# Remodelling an antibody Fv interface on carboxymuconolactone decarboxylase

## The chemical problem

The target site, mostly helical, sets exposed aromatic and aliphatic side chains among lysines and acids. A binder must cover the greasy surface while giving the nearby charges and polar groups suitable partners. The target is carboxymuconolactone decarboxylase, possibly one domain of it; the binder is an antibody Fv.

Target sequence: MKSTLNTFQTEAPDVAKAFDNLVEALKSTTGLDAKTKQLIYISMKASTGDSTSVFFHVKMAKKLGATREEIKDTILITLTVCGLKGVSSCLQTALDAYDND

Starting heavy-chain and light-chain sequences: VH: QVQLPESGPRLVKPSETLSLTCSVSGESISNSKYSWTWIRQHPGKGLEWIGNIDHSGSTDYSPSLKTRLTISIDTSKNQFYLRLNSATAADTAVYYCARARLLILDKRSYTFWLDVWGQGTTVTVSS VL: DIVMTQSPLSLPVTPGEPASISCRSSQSLKYSPGIHLLDWYLQKPGQSPQLLIYLAELQASGVPDRFSGSGSGTYFTLKISRVEAEDVGVYYCMQTFEDPPTFGQGTKVEIK

A model of the two together, with the target as the first chain:
Amino acid sequence: MKSTLNTFQTEAPDVAKAFDNLVEALKSTTGLDAKTKQLIYISMKASTGDSTSVFFHVKMAKKLGATREEIKDTILITLTVCGLKGVSSCLQTALDAYDND
Amino acid sequence: QVQLPESGPRLVKPSETLSLTCSVSGESISNSKYSWTWIRQHPGKGLEWIGNIDHSGSTDYSPSLKTRLTISIDTSKNQFYLRLNSATAADTAVYYCARARLLILDKRSYTFWLDVWGQGTTVTVSS
Amino acid sequence: DIVMTQSPLSLPVTPGEPASISCRSSQSLKYSPGIHLLDWYLQKPGQSPQLLIYLAELQASGVPDRFSGSGSGTYFTLKISRVEAEDVGVYYCMQTFEDPPTFGQGTKVEIK
Repeated sequence: MKSTLNTFQTEAPDVAKAFDNLVEALKSTTGLDAKTKQLIYISMKASTGDSTSVFFHVKMAKKLGATREEIKDTILITLTVCGLKGVSSCLQTALDAYDND
Repeated sequence: QVQLPESGPRLVKPSETLSLTCSVSGESISNSKYSWTWIRQHPGKGLEWIGNIDHSGSTDYSPSLKTRLTISIDTSKNQFYLRLNSATAADTAVYYCARARLLILDKRSYTFWLDVWGQGTTVTVSS
Repeated sequence: DIVMTQSPLSLPVTPGEPASISCRSSQSLKYSPGIHLLDWYLQKPGQSPQLLIYLAELQASGVPDRFSGSGSGTYFTLKISRVEAEDVGVYYCMQTFEDPPTFGQGTKVEIK
């Protein structure tokens, strides 16, 4: 299996479903535009070192008009939160996702 | 532009070996972002994954074909190959090569998508 | 092996109208929240397949915006917001969650 998330889904299916519903609800809130939501989410995932999520959401943000400099800053600001973890795990991945189709 | 023309004999006799070549142009077959895939499509049917090979020569084969299947790579020629031994009429199909763009996941796993395909070559197995 | 089941198998369409194709997997394809290991391909008549959507929602390079993917867990949808004549062909979903990768049986889209 490709993910430990399968254990979460198997052992707590109701909680996992509730979490999925929460994520869907957050996509529909209107306080932030879609691009801004993606940039904030990229920064939060970079802070945890989740490079797969960063790859995915950089592609989404670029489709929404985010610039390469906006992506770079989104990763760089994590330095004040998690030290080098976000940069070392995610900066190359983020810029590669932006630069390459 | 990346192109992946397939070549090889279009008619193969039963029990003989089906052999195909995919010639990669516009991209180095040694690029570690990619692996190289064979797909086939039986007459009037859907798509079937056959196997793939990466730049280091590491292979992954369809369980149903594994005992007859060899995929190999020649980086100096920028080509990869399909050999399917003991061909039968059931191996009659259009054969495609494809480039797999890799995404590394956690715990040394990866996923992929097939972002460039060859034009396909029809191979018929009959007497 | 993960079985991929597409519906409908045949979809006659009128240009300018929306179209929707579904794909169901025999087990969850979720790698992580929001990321599902499912791709969509189109095989136009007489052509090789081409990638449309990867990771359930991301458009491949050069794919028009009228194509969108969505879905979660075991149920996925490809939508065409306004069908054009060039969109005819057979659409396939493919899972890469476990080996061997497997395709759905295809949905043939044709002008009625």

Numbering runs sequentially along each chain and is not an antibody scheme. All structures and outcomes were computed: each effect came from comparing how a structure prediction model rated the interface before and after a change, and nothing was measured.

In the starting model, heavy-chain Leu103 and Trp113 covered target Phe55, while light-chain Leu55 and Leu58 covered target Phe56. Light-chain Lys30 and Asp65 formed salt bridges with target Asp20 and Lys63. This design was the first template; each round changed the template then current.

## Round 1: light-chain Leu58 to Ala

Leu58, in CDR-L2, lay against target Phe56, Lys59 and Met60. The change is predicted to destabilize the complex strongly, so the template was kept. Ala58 retained only slight contact with Lys59 and Met60 and none with Phe56. The shorter side chain probably left apolar surface uncovered.

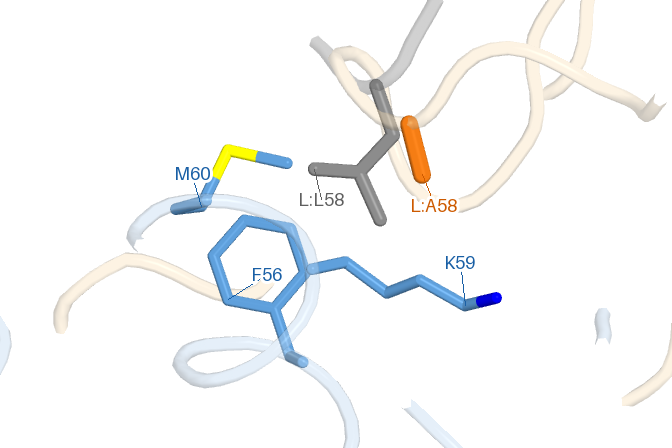
Light-chain Leu58 to Ala, with the old side chain gray, the new one orange and target Phe56, Lys59 and Met60 blue. In every panel, a dashed line is a polar contact in that particular model; the text counts only contacts that most of the models share.

## Round 2: heavy-chain Arg101 to Tyr

Arg101, in CDR-H3, made only marginal contact with target Phe55. The predicted effect of the change is neutral, and the template stayed as it was. Tyr101 did settle against Phe55, and heavy-chain Lys33 gained a hydrogen bond to target Asn100. The contacts do not explain why these additions brought no predicted benefit.

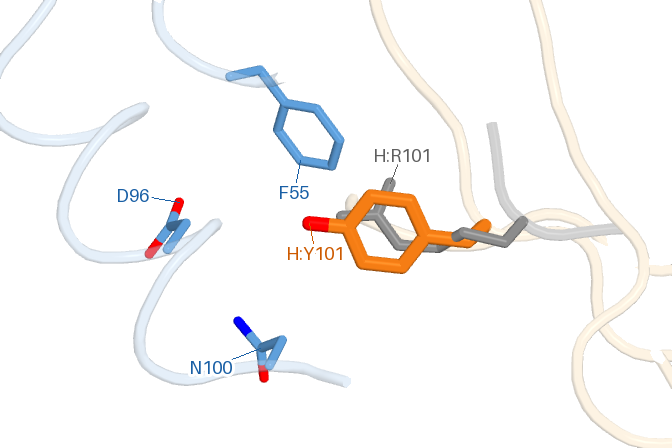
Heavy-chain Arg101 to Tyr, shown with target Phe55, Asp96 and Asn100.

## Round 3: light-chain Ile35 to Val and Leu37 to Trp

Both residues sit in CDR-L1. Ile35 contacted target Thr52 and Phe56; Leu37 contacted target Lys2. With both changed, the antibody is predicted to bind far more weakly, and the template was retained. Neither new side chain was placed reliably in the model. Altered side-chain size may have disturbed the fit, but the pair cannot be separated.

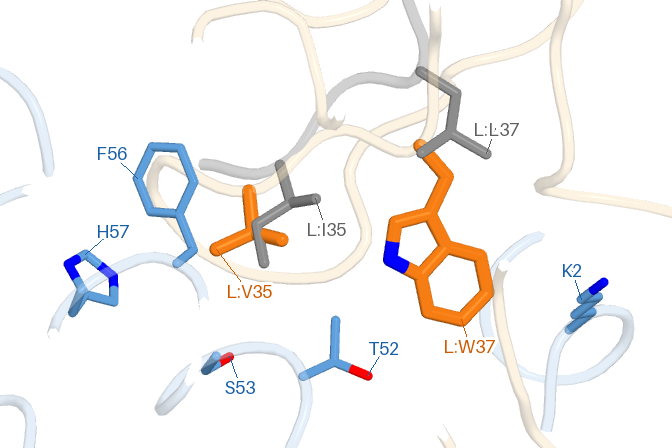
Light-chain Ile35 to Val and Leu37 to Trp, shown with target Lys2, Thr52, Ser53, Phe56 and His57.

## Round 4: heavy-chain Thr111 to Glu and light-chain Gly34 to Pro

Thr111, in CDR-H3, brushed target Lys2, and Gly34, in CDR-L1, brushed target Phe56. Together the changes are predicted to leave stability essentially unchanged; the template was not replaced. Glu111 formed a salt bridge with Lys2, and Pro34 covered Phe56 and His57. Why these contacts gave no predicted gain is unclear from the model.

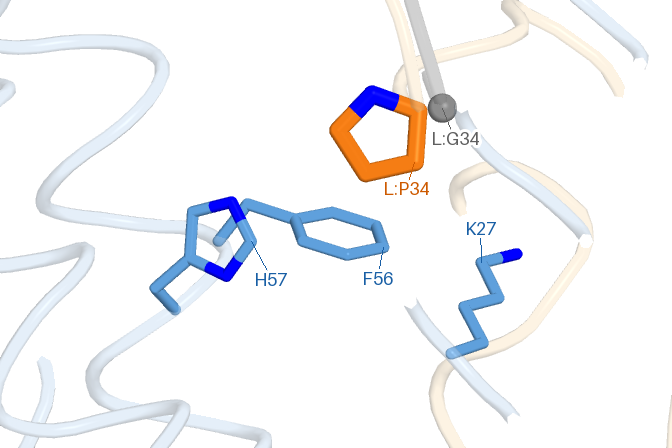
Light-chain Gly34 to Pro, shown with target Lys27, Phe56 and His57.

## Round 5: light-chain Ser28 to Asp and Phe97 to Gln

Ser28, in CDR-L1, was near target Gln9 with little contact. Phe97, in CDR-L3, only skimmed target Met1 and Lys2. The paired changes are predicted to stabilize the complex, and both entered the template. Asp28 hydrogen-bonded to Gln9. Gln97 lay against Met1, its side chain hydrogen-bonded to the backbone of target Ser3, and its backbone paired with that of Lys2. A polar amide probably suits this exposed backbone better than a phenyl ring, though the pair shares the credit.

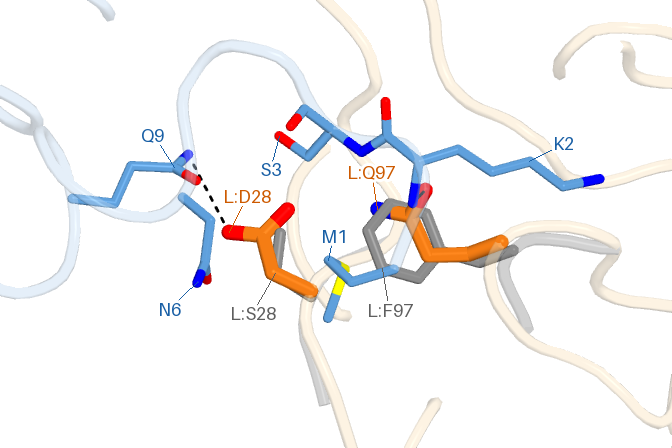
Light-chain Ser28 to Asp and Phe97 to Gln, shown with target Met1, Lys2, Ser3, Asn6 and Gln9.

## Round 6: light-chain Gly34 to Phe

Gly34, which has no side chain, still made only slight contact with target Phe56. The predicted effect of this single change is positive, and Phe34 joined the template. It reached target Val23, Lys27, Tyr41, Phe56 and His57, while light-chain Tyr31 gave up its contacts with target Thr4. The likely gain is a large aromatic surface laid over a largely apolar and aromatic patch.

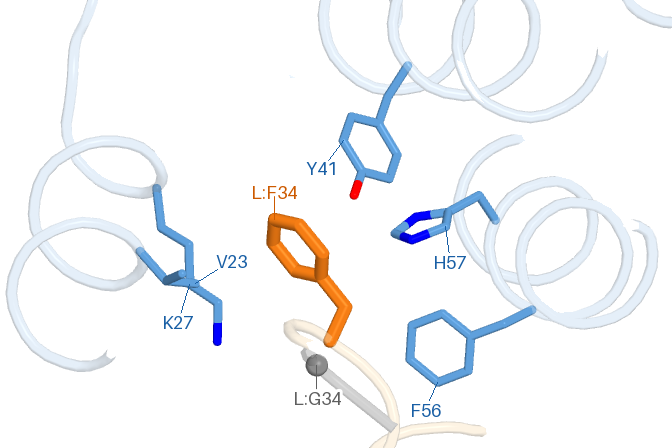
Light-chain Gly34 to Phe, shown with target Val23, Lys27, Tyr41, Phe56 and His57.

## Round 7: light-chain Asp28 to Thr and Leu58 to Ile

Asp28 hydrogen-bonded to target Gln9; Leu58 covered target Phe56, Lys59 and Met60. The combination is predicted to bind more weakly, leaving the template unaltered. Thr28 touched target Asn6 and Gln9 but lost the hydrogen bond, and Ile58 lost Met60. Either loss could contribute.

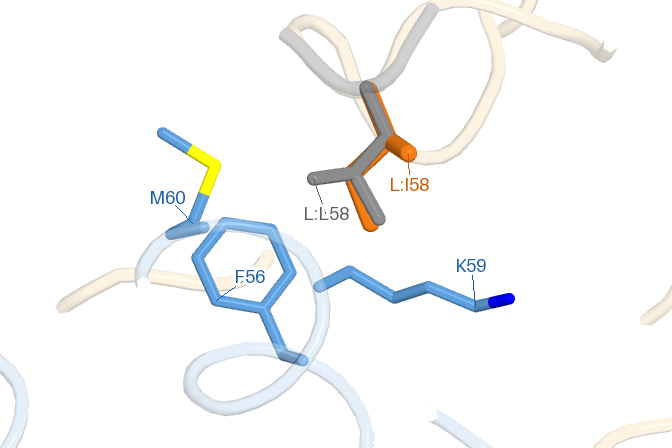
Light-chain Leu58 to Ile, shown with target Phe56, Lys59 and Met60.

## Round 8: light-chain Tyr31 to Lys

Tyr31, in CDR-L1, rested on target Lys2 and Ser3. Its replacement is predicted to destabilize the complex, and the template was kept. Lys31 held Ser3 but not Lys2, and light-chain Gln97 lost its contact with Met1 and its side-chain hydrogen bond to Ser3. Heavy-chain Arg101 gained a salt bridge with target Asp96. Repulsion between like charges at Lys31 and Lys2 is a plausible cause.

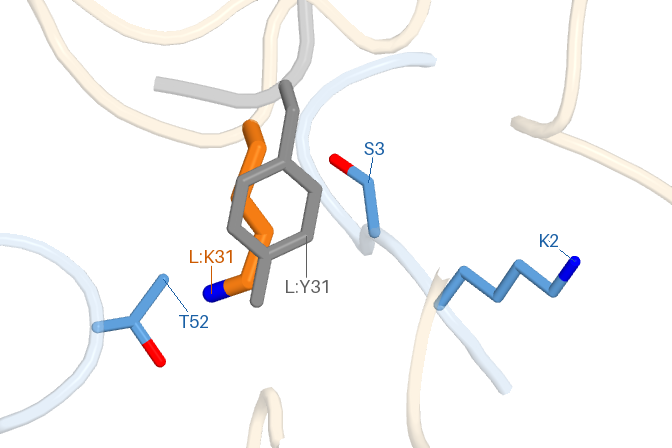
Light-chain Tyr31 to Lys, shown with target Lys2, Ser3 and Thr52.

## Round 9: light-chain Asp28 to Thr and Ser32 to Thr

Asp28 held its hydrogen bond to target Gln9, while Ser32, also in CDR-L1, had slight contact with target Leu5 and Ser53. The predicted effect of the two changes is negative; neither was adopted. Thr28 only grazed Asn6 and Gln9, and Thr32 added nothing to what Ser32 had touched. The lost hydrogen bond may matter.

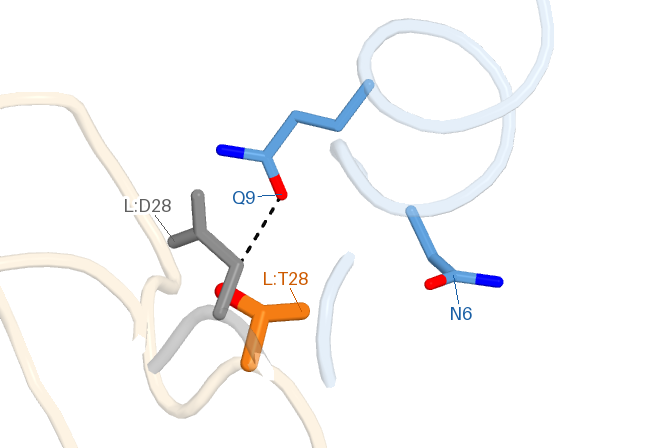
Light-chain Asp28 to Thr, shown with target Asn6 and Gln9.

## Round 10: light-chain Phe34 to Asn and Gln97 to Leu

Phe34 spanned target Val23, Lys27, Tyr41, Phe56 and His57. Gln97 contacted Met1 and Ser3, with hydrogen bonds to Lys2 and Ser3. Changing both is predicted to weaken binding, so the template stood. Asn34 kept only Phe56 and His57; Leu97 kept only Ser3, without the hydrogen bonds. Lost aromatic cover and lost polar pairing are both plausible causes.

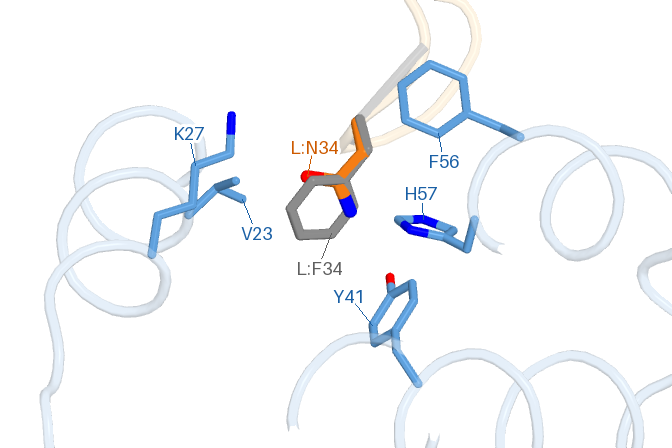
Light-chain Phe34 to Asn, shown with target Val23, Lys27, Tyr41, Phe56 and His57.

## Round 11: heavy-chain Leu103 to Gly

Leu103, in CDR-H3, lay against target Thr52 and Phe55. The complex is predicted to be less stable after the change, and Leu103 was retained. Gly103 made no lasting target contact. Light-chain Phe34 also lost Phe56, and light-chain Gln59 and Asp65 lost their polar contacts with Lys63. Removing the apolar side chain probably exposed part of the Phe55 surface.

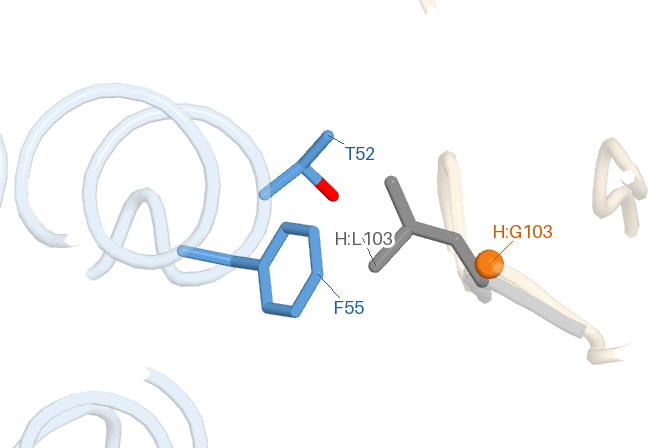
Heavy-chain Leu103 to Gly, shown with target Thr52 and Phe55.

## Round 12: heavy-chain Leu103 to Trp and light-chain Ile35 to Leu

Leu103 covered target Thr52 and Phe55; Ile35 covered Thr52 and Phe56. Together, the changes are predicted to be strongly destabilizing, and the template remained. Trp103 kept both contacts, but Leu35 kept only Phe56, and light-chain Phe34 lost Phe56. The bulkier Trp may fit poorly, though the contacts do not settle the cause.

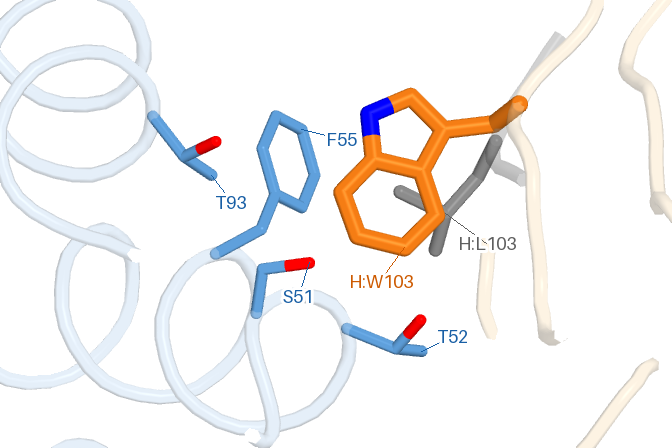
Heavy-chain Leu103 to Trp, shown with target Ser51, Thr52, Phe55 and Thr93.

## Round 13: light-chain Asp28 to Ser and Phe34 to Gln

Asp28 hydrogen-bonded to target Gln9, and Phe34 covered the patch from Val23 to His57. The predicted effect of changing both is strongly negative; the template was unchanged. Ser28 preserved the hydrogen bond, whereas Gln34 kept only Phe56 and His57. Reduced aromatic cover is a reasonable explanation, but the paired test cannot prove it.

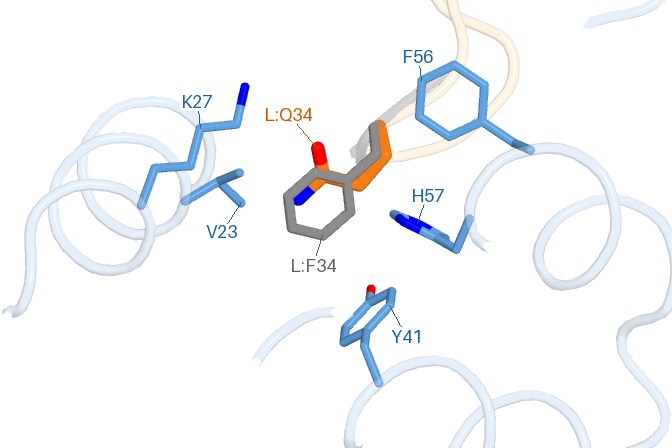
Light-chain Phe34 to Gln, shown with target Val23, Lys27, Tyr41, Phe56 and His57.

## Round 14: light-chain Ser32 to Tyr

Ser32 had only slight contact with target Leu5 and Ser53. The change is predicted to weaken binding, and Ser32 stayed in the template. Tyr32 found no stable target contact. Nearby, Asp28 lost its packing against Gln9, Ile35 lost Thr52 and Gln59 lost its hydrogen bond to Lys63, although light-chain Glu57 gained Met60. The larger ring was perhaps poorly accommodated.

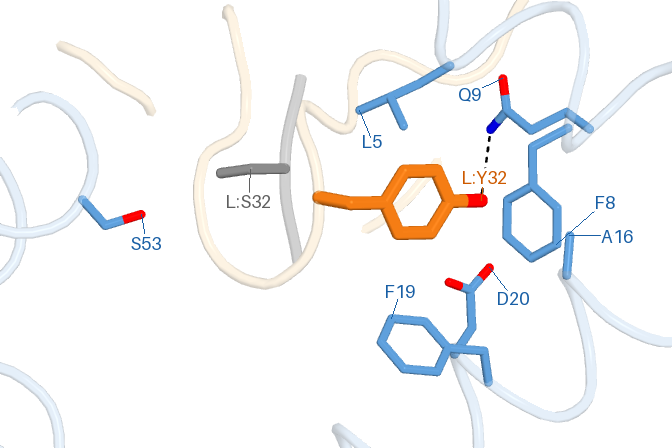
Light-chain Ser32 to Tyr, shown with target Leu5, Phe8, Gln9, Ala16, Phe19, Asp20 and Ser53.

## Round 15: light-chain Leu55 to Arg

Leu55, in CDR-L2, lay on target Phe56. Its replacement is predicted to bind much more weakly and was not carried forward. Arg55 still touched Phe56, and three heavy-chain residues gained phenylalanine contacts, but light-chain Phe34 lost Phe56 and Tyr31 lost Lys2 and Ser3. Putting a charge against an apolar ring is a likely penalty.

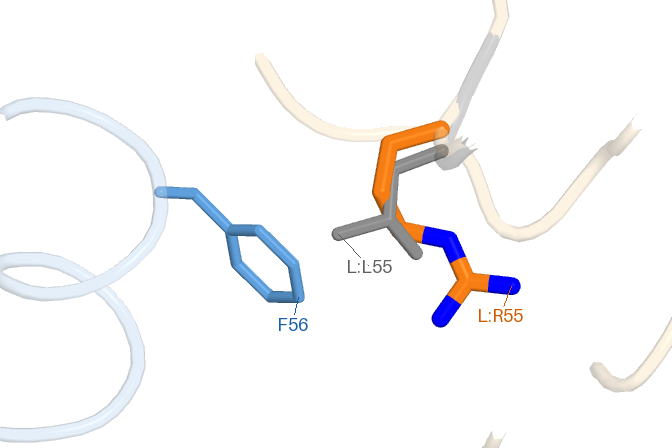
Light-chain Leu55 to Arg, shown with target Phe56.

## Round 16: light-chain Asp28 to Arg and Leu37 to Trp

Asp28 hydrogen-bonded to target Gln9, and Leu37 contacted target Lys2. The pair is predicted to destabilize the complex strongly, so the template was kept. Arg28 touched Gln9 without the hydrogen bond; Trp37 had only faint contact with Lys2, Ser3 and Thr52. Tyr31 shifted from Lys2 and Ser3 to Thr52. Trp37's bulk may be unsuitable, but Arg28 could share the blame.

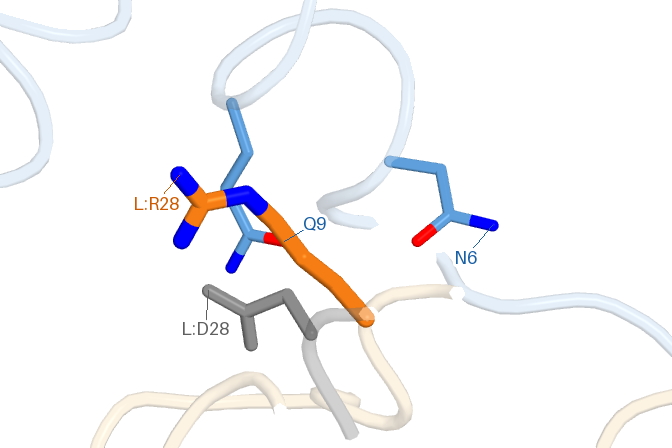
Light-chain Asp28 to Arg, shown with target Asn6 and Gln9.

## Round 17: light-chain Tyr31 to Trp

Tyr31 contacted target Lys2 and Ser3. Exchanging it for Trp is predicted to make no appreciable difference, and Tyr31 remained in the template. Trp31 contacted Ser3 and Thr52 instead. One aromatic side chain probably substituted adequately for the other.

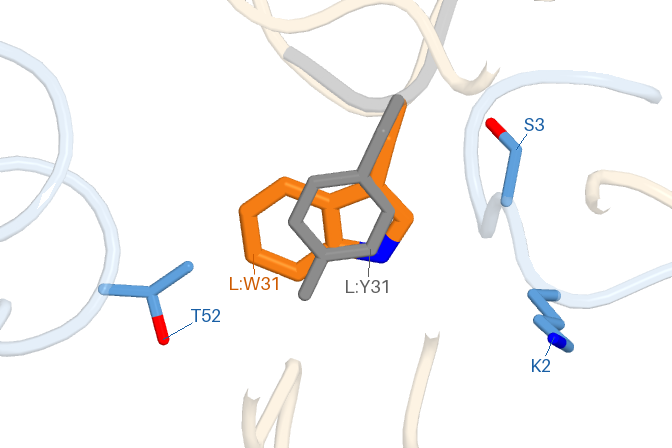
Light-chain Tyr31 to Trp, shown with target Lys2, Ser3 and Thr52.

## Round 18: light-chain Tyr31 to Leu and Ser32 to Lys

Tyr31 rested on target Lys2 and Ser3; Ser32 had slight contact with Leu5 and Ser53. With both changes the antibody is predicted to bind more tightly, and they entered the template. Leu31 kept Lys2, while Lys32 formed a salt bridge with target Asp50 and touched Thr52. Phe34 lost Phe56, and light-chain Thr96 lost its backbone hydrogen bond to Lys2. Opposite charges at Lys32 and Asp50 plausibly helped, though the pair was not separated.

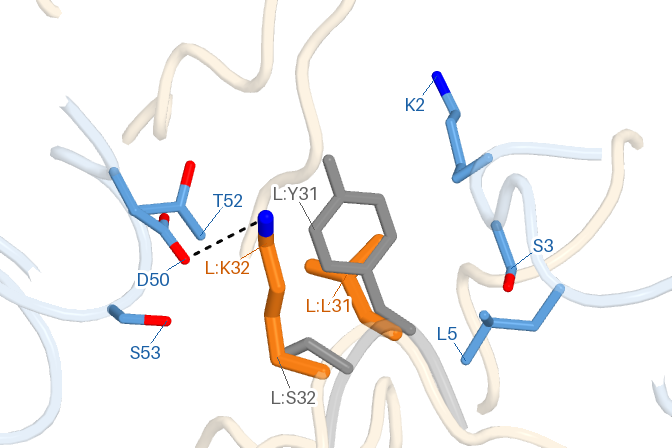
Light-chain Tyr31 to Leu and Ser32 to Lys, shown with target Lys2, Ser3, Leu5, Asp50, Thr52 and Ser53.

## The best design and what the target favors

The best design was the one from Round 18, predicted to bind far more tightly than the start. It carries five light-chain changes: Ser28 to Asp, Tyr31 to Leu, Ser32 to Lys, Gly34 to Phe and Phe97 to Gln.

Final heavy-chain and light-chain sequences: VH: QVQLPESGPRLVKPSETLSLTCSVSGESISNSKYSWTWIRQHPGKGLEWIGNIDHSGSTDYSPSLKTRLTISIDTSKNQFYLRLNSATAADTAVYYCARARLLILDKRSYTFWLDVWGQGTTVTVSS VL: DIVMTQSPLSLPVTPGEPASISCRSSQDLKLKPFIHLLDWYLQKPGQSPQLLIYLAELQASGVPDRFSGSGSGTYFTLKISRVEAEDVGVYYCMQTQEDPPTFGQGTKVEIK

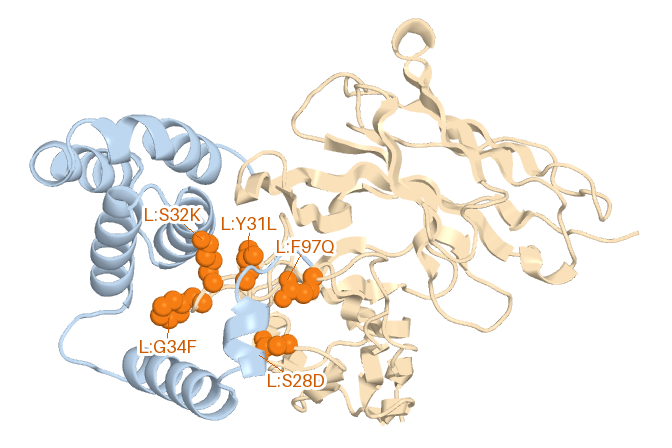
The whole final complex, with the target pale blue, the binder pale orange and the side chains that differ from the start as orange spheres.

The predictions favor apolar cover over target Phe55 and Phe56. Heavy-chain Leu103 and light-chain Leu55 and Leu58 carry much of it: trimming Leu103 or Leu58, or charging position 55, was unfavorable. Light-chain Ile35 and Leu37 are best left alone, although their replacements were tested only in pairs. At light-chain position 34, a large aromatic is favored; Pro was neutral in a pair, and pairs containing Asn or Gln were worse.

Polar partners matter at the edges. Gln at light-chain position 97 suits the target's first residues, and Asp at position 28 can reach Gln9, but the evidence for both comes from paired changes. Asp28 also lies near target Asp20, a possible charge conflict. Lys at position 32 can answer Asp50, whereas Tyr there was unfavorable. Position 31 accepts Tyr or Trp, and Leu alongside Lys32; Lys beside target Lys2 is best avoided. New contacts alone are no guarantee: several changes gained them without any predicted benefit.